# Side-chain swaps in a nanobody against a Trm112 family protein

The target is a small Trm112 family protein from Chromatiales, and the sequence may cover just one domain of it.

Target: MIDRKLVEILRCPVTRQAVTVAPKDRLRELNAAIDAGELCHPDGRKVEAPLETALVTSDGSRIYPVRDGIPIMLADEAIVAAPETAQDA

Starting nanobody: QVQLQESGGGLVQAGGSLRLSCVASGRSFSGDLVVWFRQAPGKERKFVAAILGGRISYAESVKGRFTISRDNAKNTVHLQMNSLKPEDTAVYYCHSIDFAESRHYWGKGTQVTVSS

Predicted starting complex, target first:
């Protein structure tokens, strides 16, 4: 389980937004979407492993997995609803 | 090749102090989020302290006793551990998140043992 004090210092590597731990209901919805093949990484690879826990950006647009208490705060490991094209800075 | 190396662990009596160091080689980690975790035998890995730029955060169980700091000139992060208790006994790991290159790194860990 990721410590709340660690979550407080984390920032999304793409948007710089703060993150929060996904509530249980949200996590259940995310895992159902993963099972249905509806979630992907920004490059279009489908998310195949269920989430034990996850971090969500303030606007809800990006999700990052937590594995063994480690936040996977990497841009290419984000979980999004649709593949992303390059964006202007 | 990027490597993190922890040092400064050892055996100490309760109430004592140790200073851990995490040194990066192969790249500067001055812009990284650097996190200390610890893992006691048979337990899950637990957050201890983190530093990112001017921001510092501590697990509640170590606040007031441990101090994290960074020396960018030496590419080193320190964890000063005071008023040690037997429950602080664990392997301490340095973890670095490189936001610029979208990578993260682990050290091999250093053992801290606090005897009663």
């Amino acid at each position: 389980m990721i410590d709340r004090k660690l979550v407080e210092i984390l920032r999304c590597p793409v948007t710089r937004q703060a993150v929060t731990v996904a509530p249980k209901d949200r996590l259940r919805e995310l895992n159902a979407a993963i099972d249905a093949g509806e979630l992907c990484h920004p490059d279009g690879r489908k998310v195949e492993a269920p989430l034990e826990t996850a971090l969500v950006t303030s606007d809800g647009s990006r999700i990052y997995p937590v594995r063994d208490g480690i936040p996977i705060m990497l841009a290419d490991e984000a979980i999004v609803a649709a593949p992303e094209t390059a964006q202007d800075a | 090749q990027v490597q993190l190396q922890e040092s400064g662990g050892g055996l100490v009596q309760a109430g004592g102090s140790l200073r851990l160091s995490c040194v990066a080689s192969g790249r500067s980690f001055s812009g990284d989020l650097v996190v200390w975790f610890r893992q006691a035998p048979g337990k899950e890995r637990k957050f201890v302290a983190a530093i990112l730029g001017g921001r510092i955060s501590y697990a509640e169980s170590v606040k007031g006793r441990f101090t994290i700091s960074r020396d960018n000139a030496k590419n080193t992060v320190h964890l000063q551990m005071n008023s040690l208790k037997p429950e602080d006994t664990a392997v301490y790991y340095c973890h670095s998140i490189d936001f610029a290159e979208s990578r993260h790194y682990w050290g091999k860990g250093t053992q801290v043992t606090v005897s009663s």

The target's site combines a helical stretch (K5, L6, I9), the loop after it (L10, R11, P13, R16) and a later segment running from G69 to D76. Both chains are numbered sequentially, without an antibody numbering scheme.

Every structure and binding outcome here is computed, and nothing is measured. Each variant alters the working design, the best nanobody so far, and is compared with it.

## I to L at position 51

What does rearranging the branch of this CDR2 side chain do?

Prediction: Binding is expected to stay about the same. Either residue only grazes target I9, and although binder R45 gains contact with target I70, the swap is not kept.

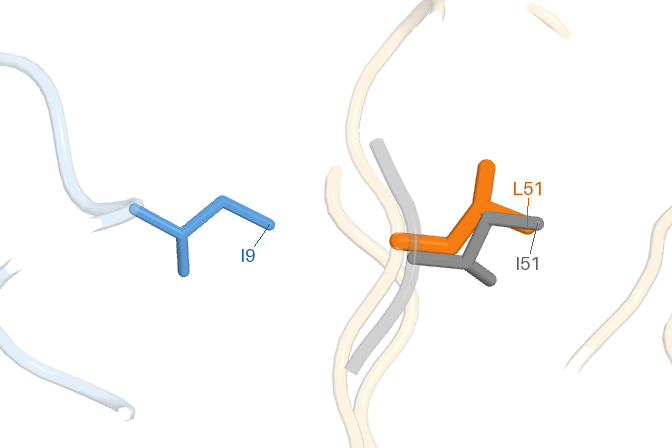
I to L at position 51 beside target I9, with the old side chain gray, the new one orange and target residues blue. Dashes in these pictures mark polar contacts in a single prediction; the text counts only contacts that most of the models share.

## Y to F at position 58

Does this CDR2 ring need its hydroxyl?

Prediction: No real change in binding is expected. Both rings merely brush target K5. Binder F37 loses its packing on target L6, and tyrosine stays.

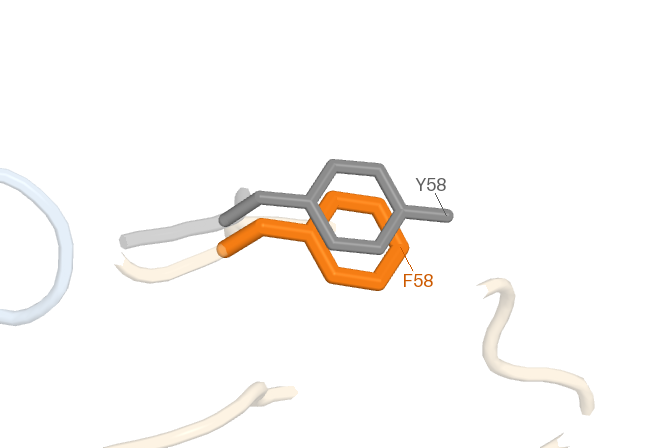
Y to F at position 58, with no target residue near enough to draw.

## A to L at position 50

How does a larger hydrophobic group fare here in CDR2?

Prediction: The variant is predicted to bind much more weakly. Alanine rests against target I9, whereas leucine yields no reliable model of the complex. There is probably room for little more than a methyl, so alanine stays.

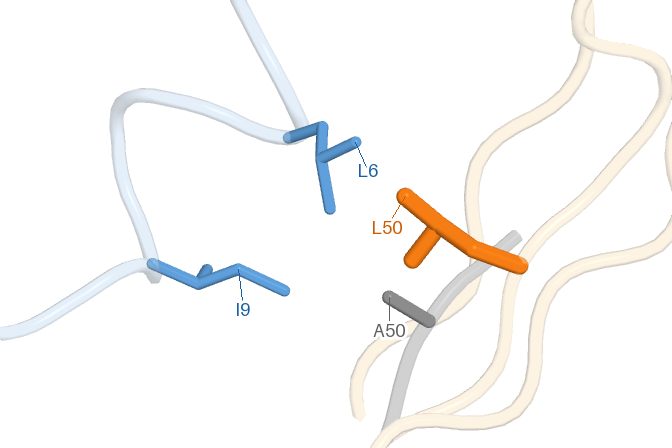
A to L at position 50, with target L6 and I9.

## E to D at position 101, S to E at 102, H to R at 104

What follows from redistributing charge along CDR3?

Prediction: The set is expected to hurt and is dropped. Neither acid at 101 holds a steady contact. Residue 102 shifts from target L74 to A75, and R104 adds target L74 to histidine's contact with I72. The new glutamate may be repelled by target D76, but no single swap can be blamed.

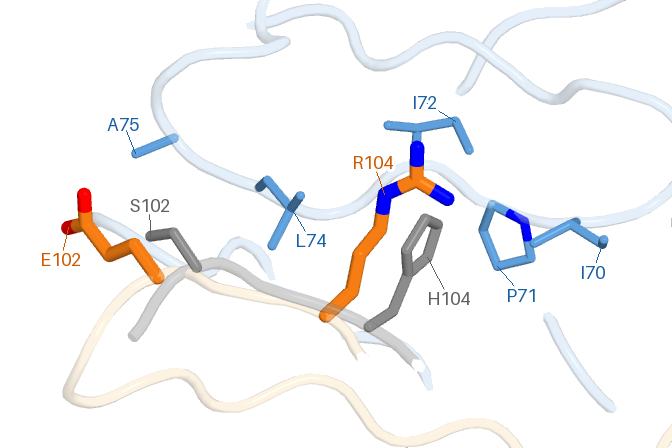
S to E at position 102 and H to R at 104, with target I70, P71, I72, L74 and A75.

## L to D at position 52

What happens when an acid replaces this CDR2 leucine?

Prediction: The variant is predicted to bind more tightly and becomes the working design. Aspartate still packs against target I9, and binder R55 gains a hydrogen bond to that residue's backbone. The negative charge may steady R55 and suit the nearby target arginines, R11 and R16.

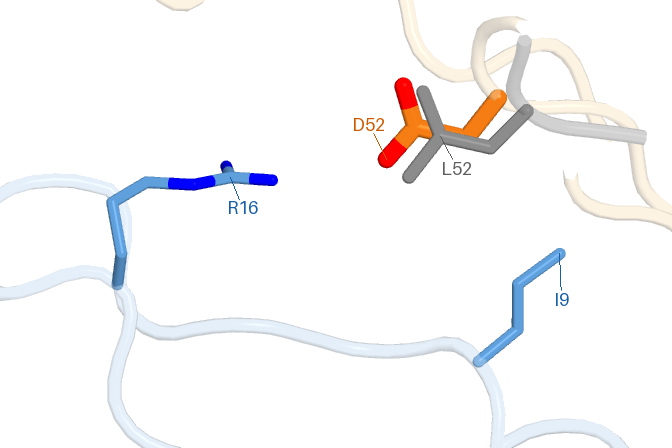
L to D at position 52, with target I9 and R16.

## H to E at position 104

How does an acid fare at this CDR3 position?

Prediction: This swap is expected to help and is carried forward. In the working design, histidine only skims target I72 and L74, and glutamate skims just I72. These contacts do not explain the gain.

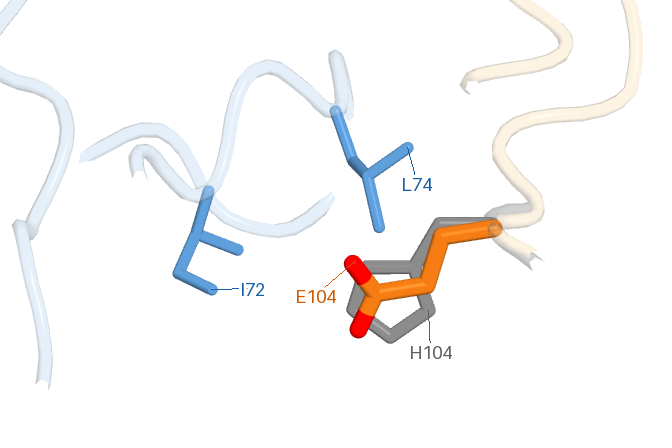
H to E at position 104, with target I72 and L74.

## V to W at position 35

What does a large aromatic ring do here in CDR1?

Prediction: Much weaker binding is predicted, so valine stays. Valine packs on target L6, while tryptophan also reaches L10 and P71. Despite touching more, the ring probably crowds the hydrophobic center of the interface.

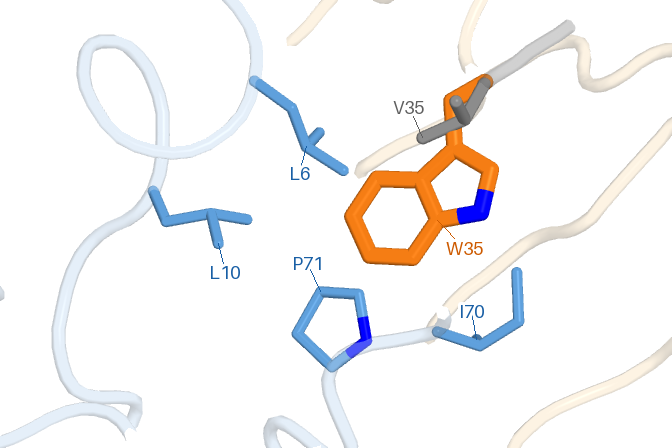
V to W at position 35, with target L6, L10, I70 and P71.

## I to M at position 51, R to K at 55, S to I at 57

How does CDR2 respond to these swaps together?

Prediction: They are expected to hurt badly, and none is kept. Residue 51 still just grazes target I9. Lysine loses arginine's hydrogen bond to the I9 backbone and its packing on target R11. Isoleucine lies against target K5, L6 and I9 but cannot make serine's hydrogen bond to the K5 backbone.

Binder E60 gains a salt bridge with target K5, while binder F37 and F47 each lose a contact. The lost hydrogen bonds or the bulk at 57 could be responsible.

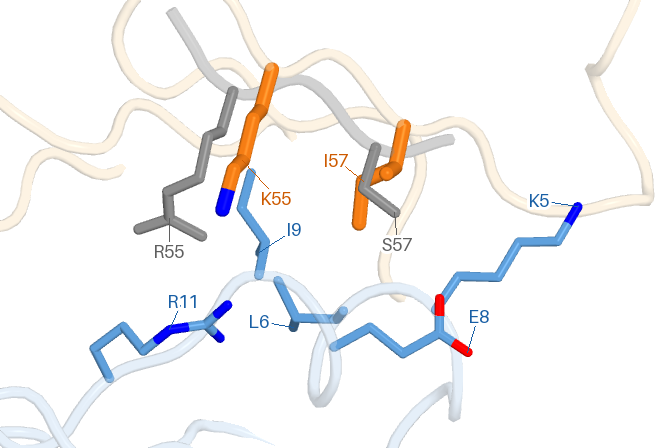
R to K at position 55 and S to I at 57, with target K5, L6, E8, I9 and R11.

## S to R at position 102

What does a long, positive side chain do here in CDR3?

Prediction: Binding is expected to be essentially unchanged, so serine stays. Serine lightly touches target L74, A75 and D76, while arginine packs on the last two and forms a salt bridge with D76. The cost of shedding water and immobilizing arginine may cancel that attraction.

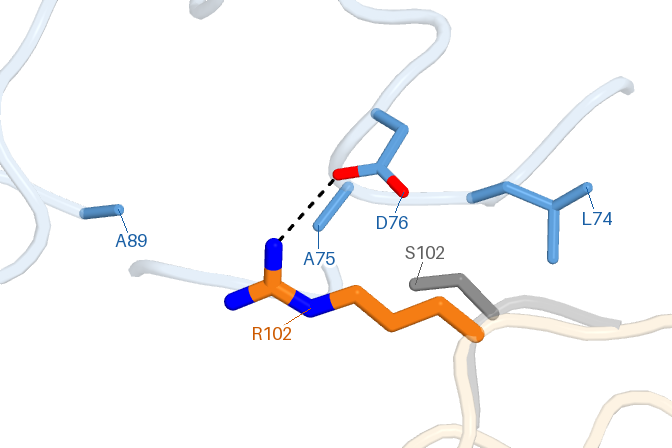
S to R at position 102, with target L74, A75 and D76.

## G to N at position 31

Does adding a side chain here in CDR1 matter?

Prediction: The variant is predicted to bind more weakly and is set aside. Neither residue steadily touches the target, so contacts offer no explanation. Glycine may allow a loop shape that asparagine adopts less easily.

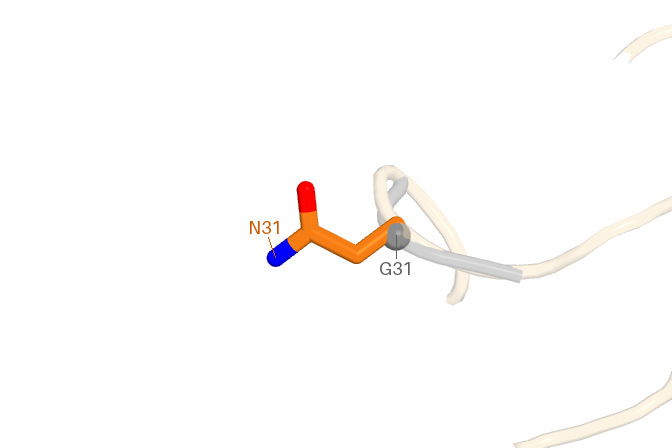
G to N at position 31, with the old binder laid onto the new pose and no target residue near enough to draw.

## A to W at position 50, D to T at 52, I to L at 56

What comes of adding a ring to CDR2, removing its acid and reshaping an isoleucine?

Prediction: The combination is expected to hurt severely and is discarded. Beforehand, binder A50 and D52 pack on target I9 and binder I56 brushes it. Afterward, no dependable pose emerges. Crowding at 50 would fit the leucine result, though the other swaps may contribute.

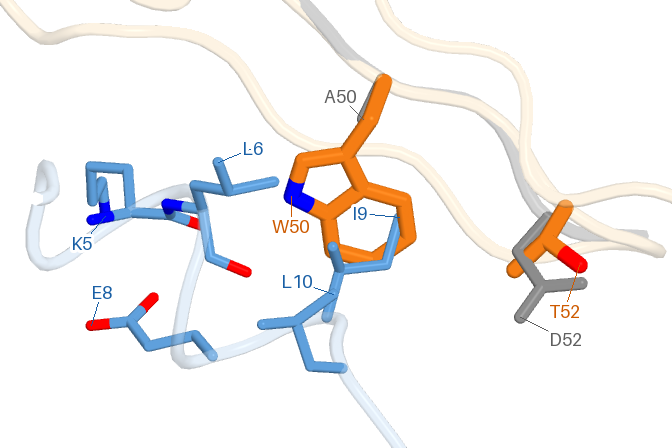
A to W at position 50 and D to T at 52, laid onto the earlier design's pose, with target K5, L6, E8, I9 and L10.

## S to F at position 102

How does an aromatic ring fare at this CDR3 position?

Prediction: Far weaker binding is expected, and serine remains. Its light touches on target L74, A75 and D76 give way to packing on A75 alone. Since the long arginine is tolerated, the trouble may be a rigid, nonpolar ring beside an acid.

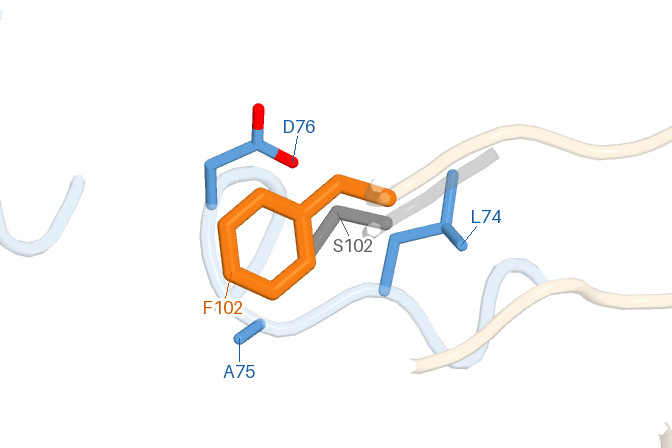
S to F at position 102, with target L74, A75 and D76.

## Y to S at position 58

What if this CDR2 ring is removed altogether?

Prediction: The variant is predicted to bind about as well and is not adopted. Serine, like tyrosine, only grazes target K5, and binder K63 no longer sits near that like charge. Position 58 appears to contribute little.

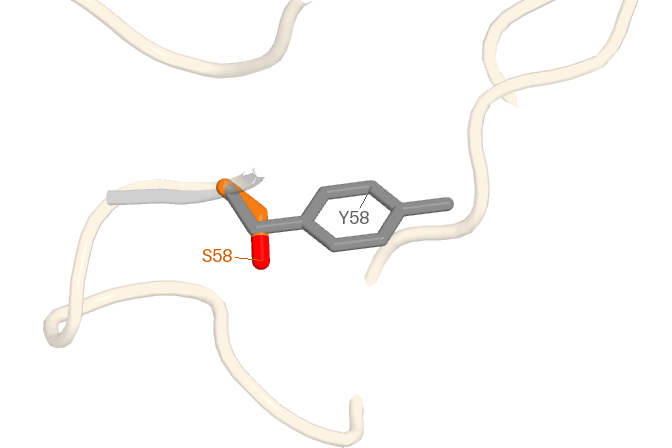
Y to S at position 58, with no target residue near enough to draw.

## L to F at position 33, I to W at 51, S to A at 102

What is the effect of a swap in each CDR?

Prediction: Together they are expected to hurt, so the working design stands. F33 packs on target I9 and L10, where leucine only brushes L10. W51 loses the faint contact with target I9, and residue 102 stays in light contact with target L74 and D76. Binder V35 loses its packing on target L6, perhaps displaced by the larger rings, though no swap is isolated.

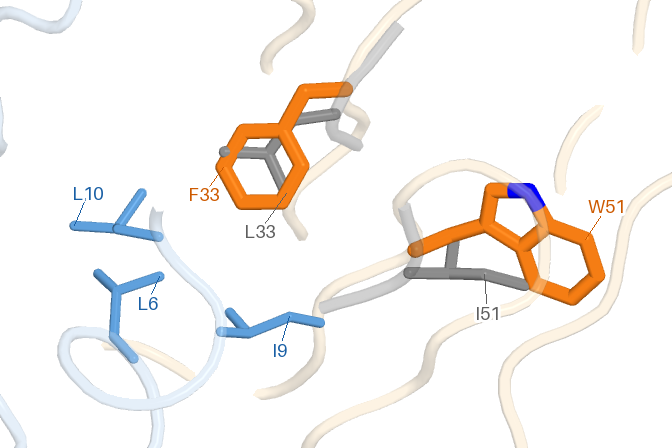
L to F at position 33 and I to W at 51, with target L6, I9 and L10.

## S to G at position 57, F to Y at 99, S to R at 102

How does trimming CDR2 combine with these CDR3 swaps?

Prediction: Tighter binding is predicted, and all three enter the working design. Glycine gives up serine's hydrogen bond to the target K5 backbone and only skims K5 and I9. Tyrosine packs on target P13 as phenylalanine does, and arginine again pairs with target D76.

Binder L33 now packs on target L10 and binder I97 on target L74, while binder F37 leaves target L6, suggesting that the nanobody settles differently. Arginine alone is neutral, so the gain seems to need at least one of the other swaps.

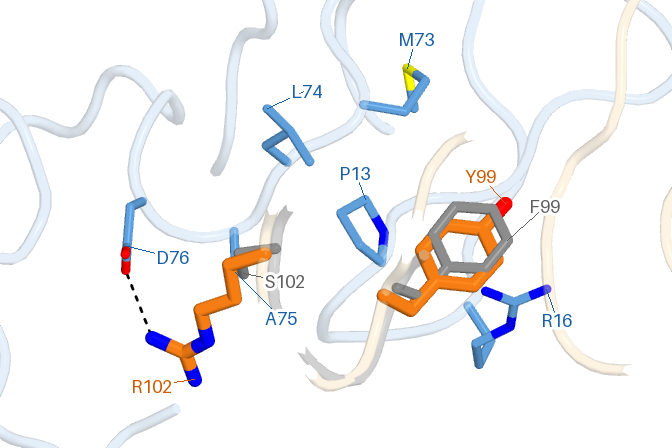
F to Y at position 99 and S to R at 102, with target P13, R16, M73, L74, A75 and D76.

## G to A at position 57

What does adding a methyl here in CDR2 do?

Prediction: Little change in binding is expected, and glycine stays. Alanine packs on target K5 and I9, which glycine only skims, but binder F47 loses contact with K5 and binder A50 with I9. The gains and losses may cancel.

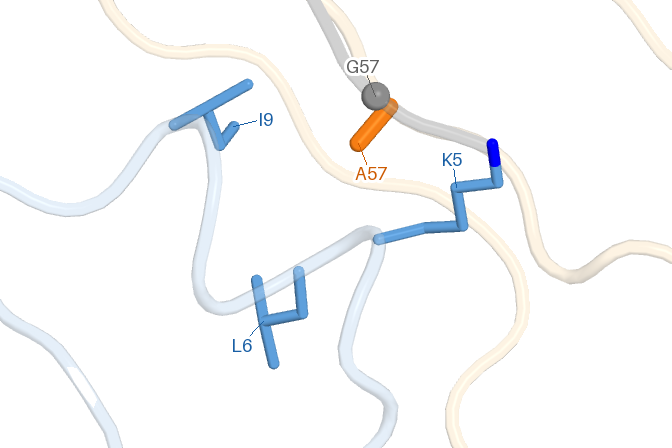
G to A at position 57, with target K5, L6 and I9.

## R to H at position 102

How does a shorter, mostly uncharged residue compare here in CDR3?

Prediction: The variant is predicted to bind more weakly, so arginine stays. Histidine loses the salt bridge with target D76 and only brushes target P13, L74 and A75. Binder L33 also stops packing on target L10, although binder E104 gains contact with target L74. The salt bridge may matter more in this working design than when arginine is tried alone.

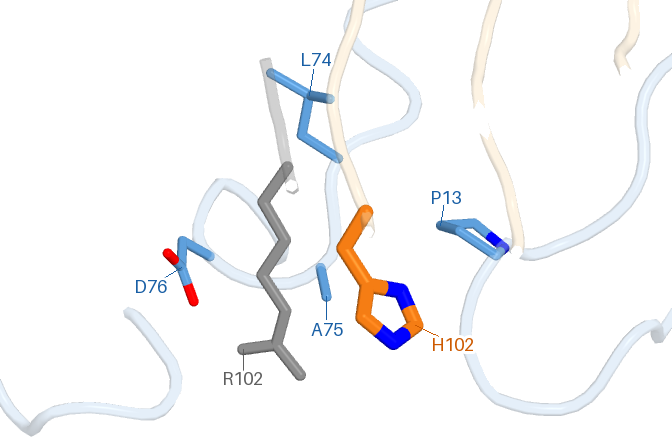
R to H at position 102, with target P13, L74, A75 and D76.

## The resulting design

The best design carries L to D at position 52, S to G at 57, F to Y at 99, S to R at 102 and H to E at 104. It is predicted to bind much more tightly than the start, with a confidently modelled interface.

Final nanobody: QVQLQESGGGLVQAGGSLRLSCVASGRSFSGDLVVWFRQAPGKERKFVAAIDGGRIGYAESVKGRFTISRDNAKNTVHLQMNSLKPEDTAVYYCHSIDYAERREYWGKGTQVTVSS

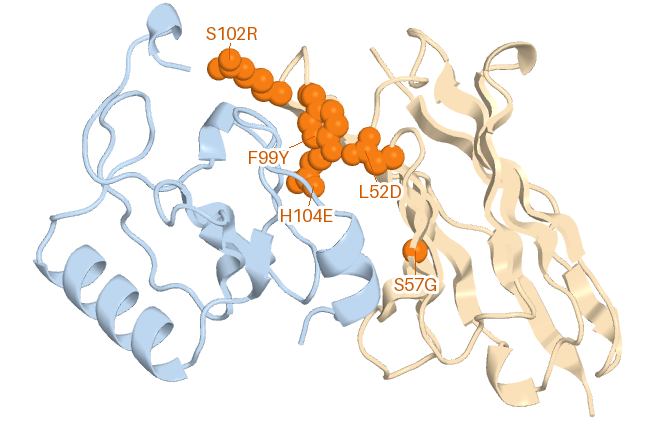
The final complex, with the target pale blue, the binder pale orange and side chains that differ from the start as orange spheres.

## What this target wants

The predictions favor a close hydrophobic fit with modest side chains at its center: binder A50 on target I9, V35 on L6 and L33 on L10. Around them, binder F47 covers target D3, K5 and L6, while binder F37, H95 and W106 meet target I70. In CDR3, I97 rests on target L74 and an aromatic ring at 99 on target P13.

At the edges, the predictions favor charged residues. Binder D52 forms a salt bridge with target R16 in the final model, R55 hydrogen-bonds to the target I9 backbone, and R102 pairs with target D76. Glutamate is favored at 104 for unclear reasons. Glycine or alanine suits 57, and 58 tolerates varied side chains.

The predictions argue against bulk at binder positions 35 and 50, phenylalanine or histidine at 102, and asparagine in place of glycine at 31.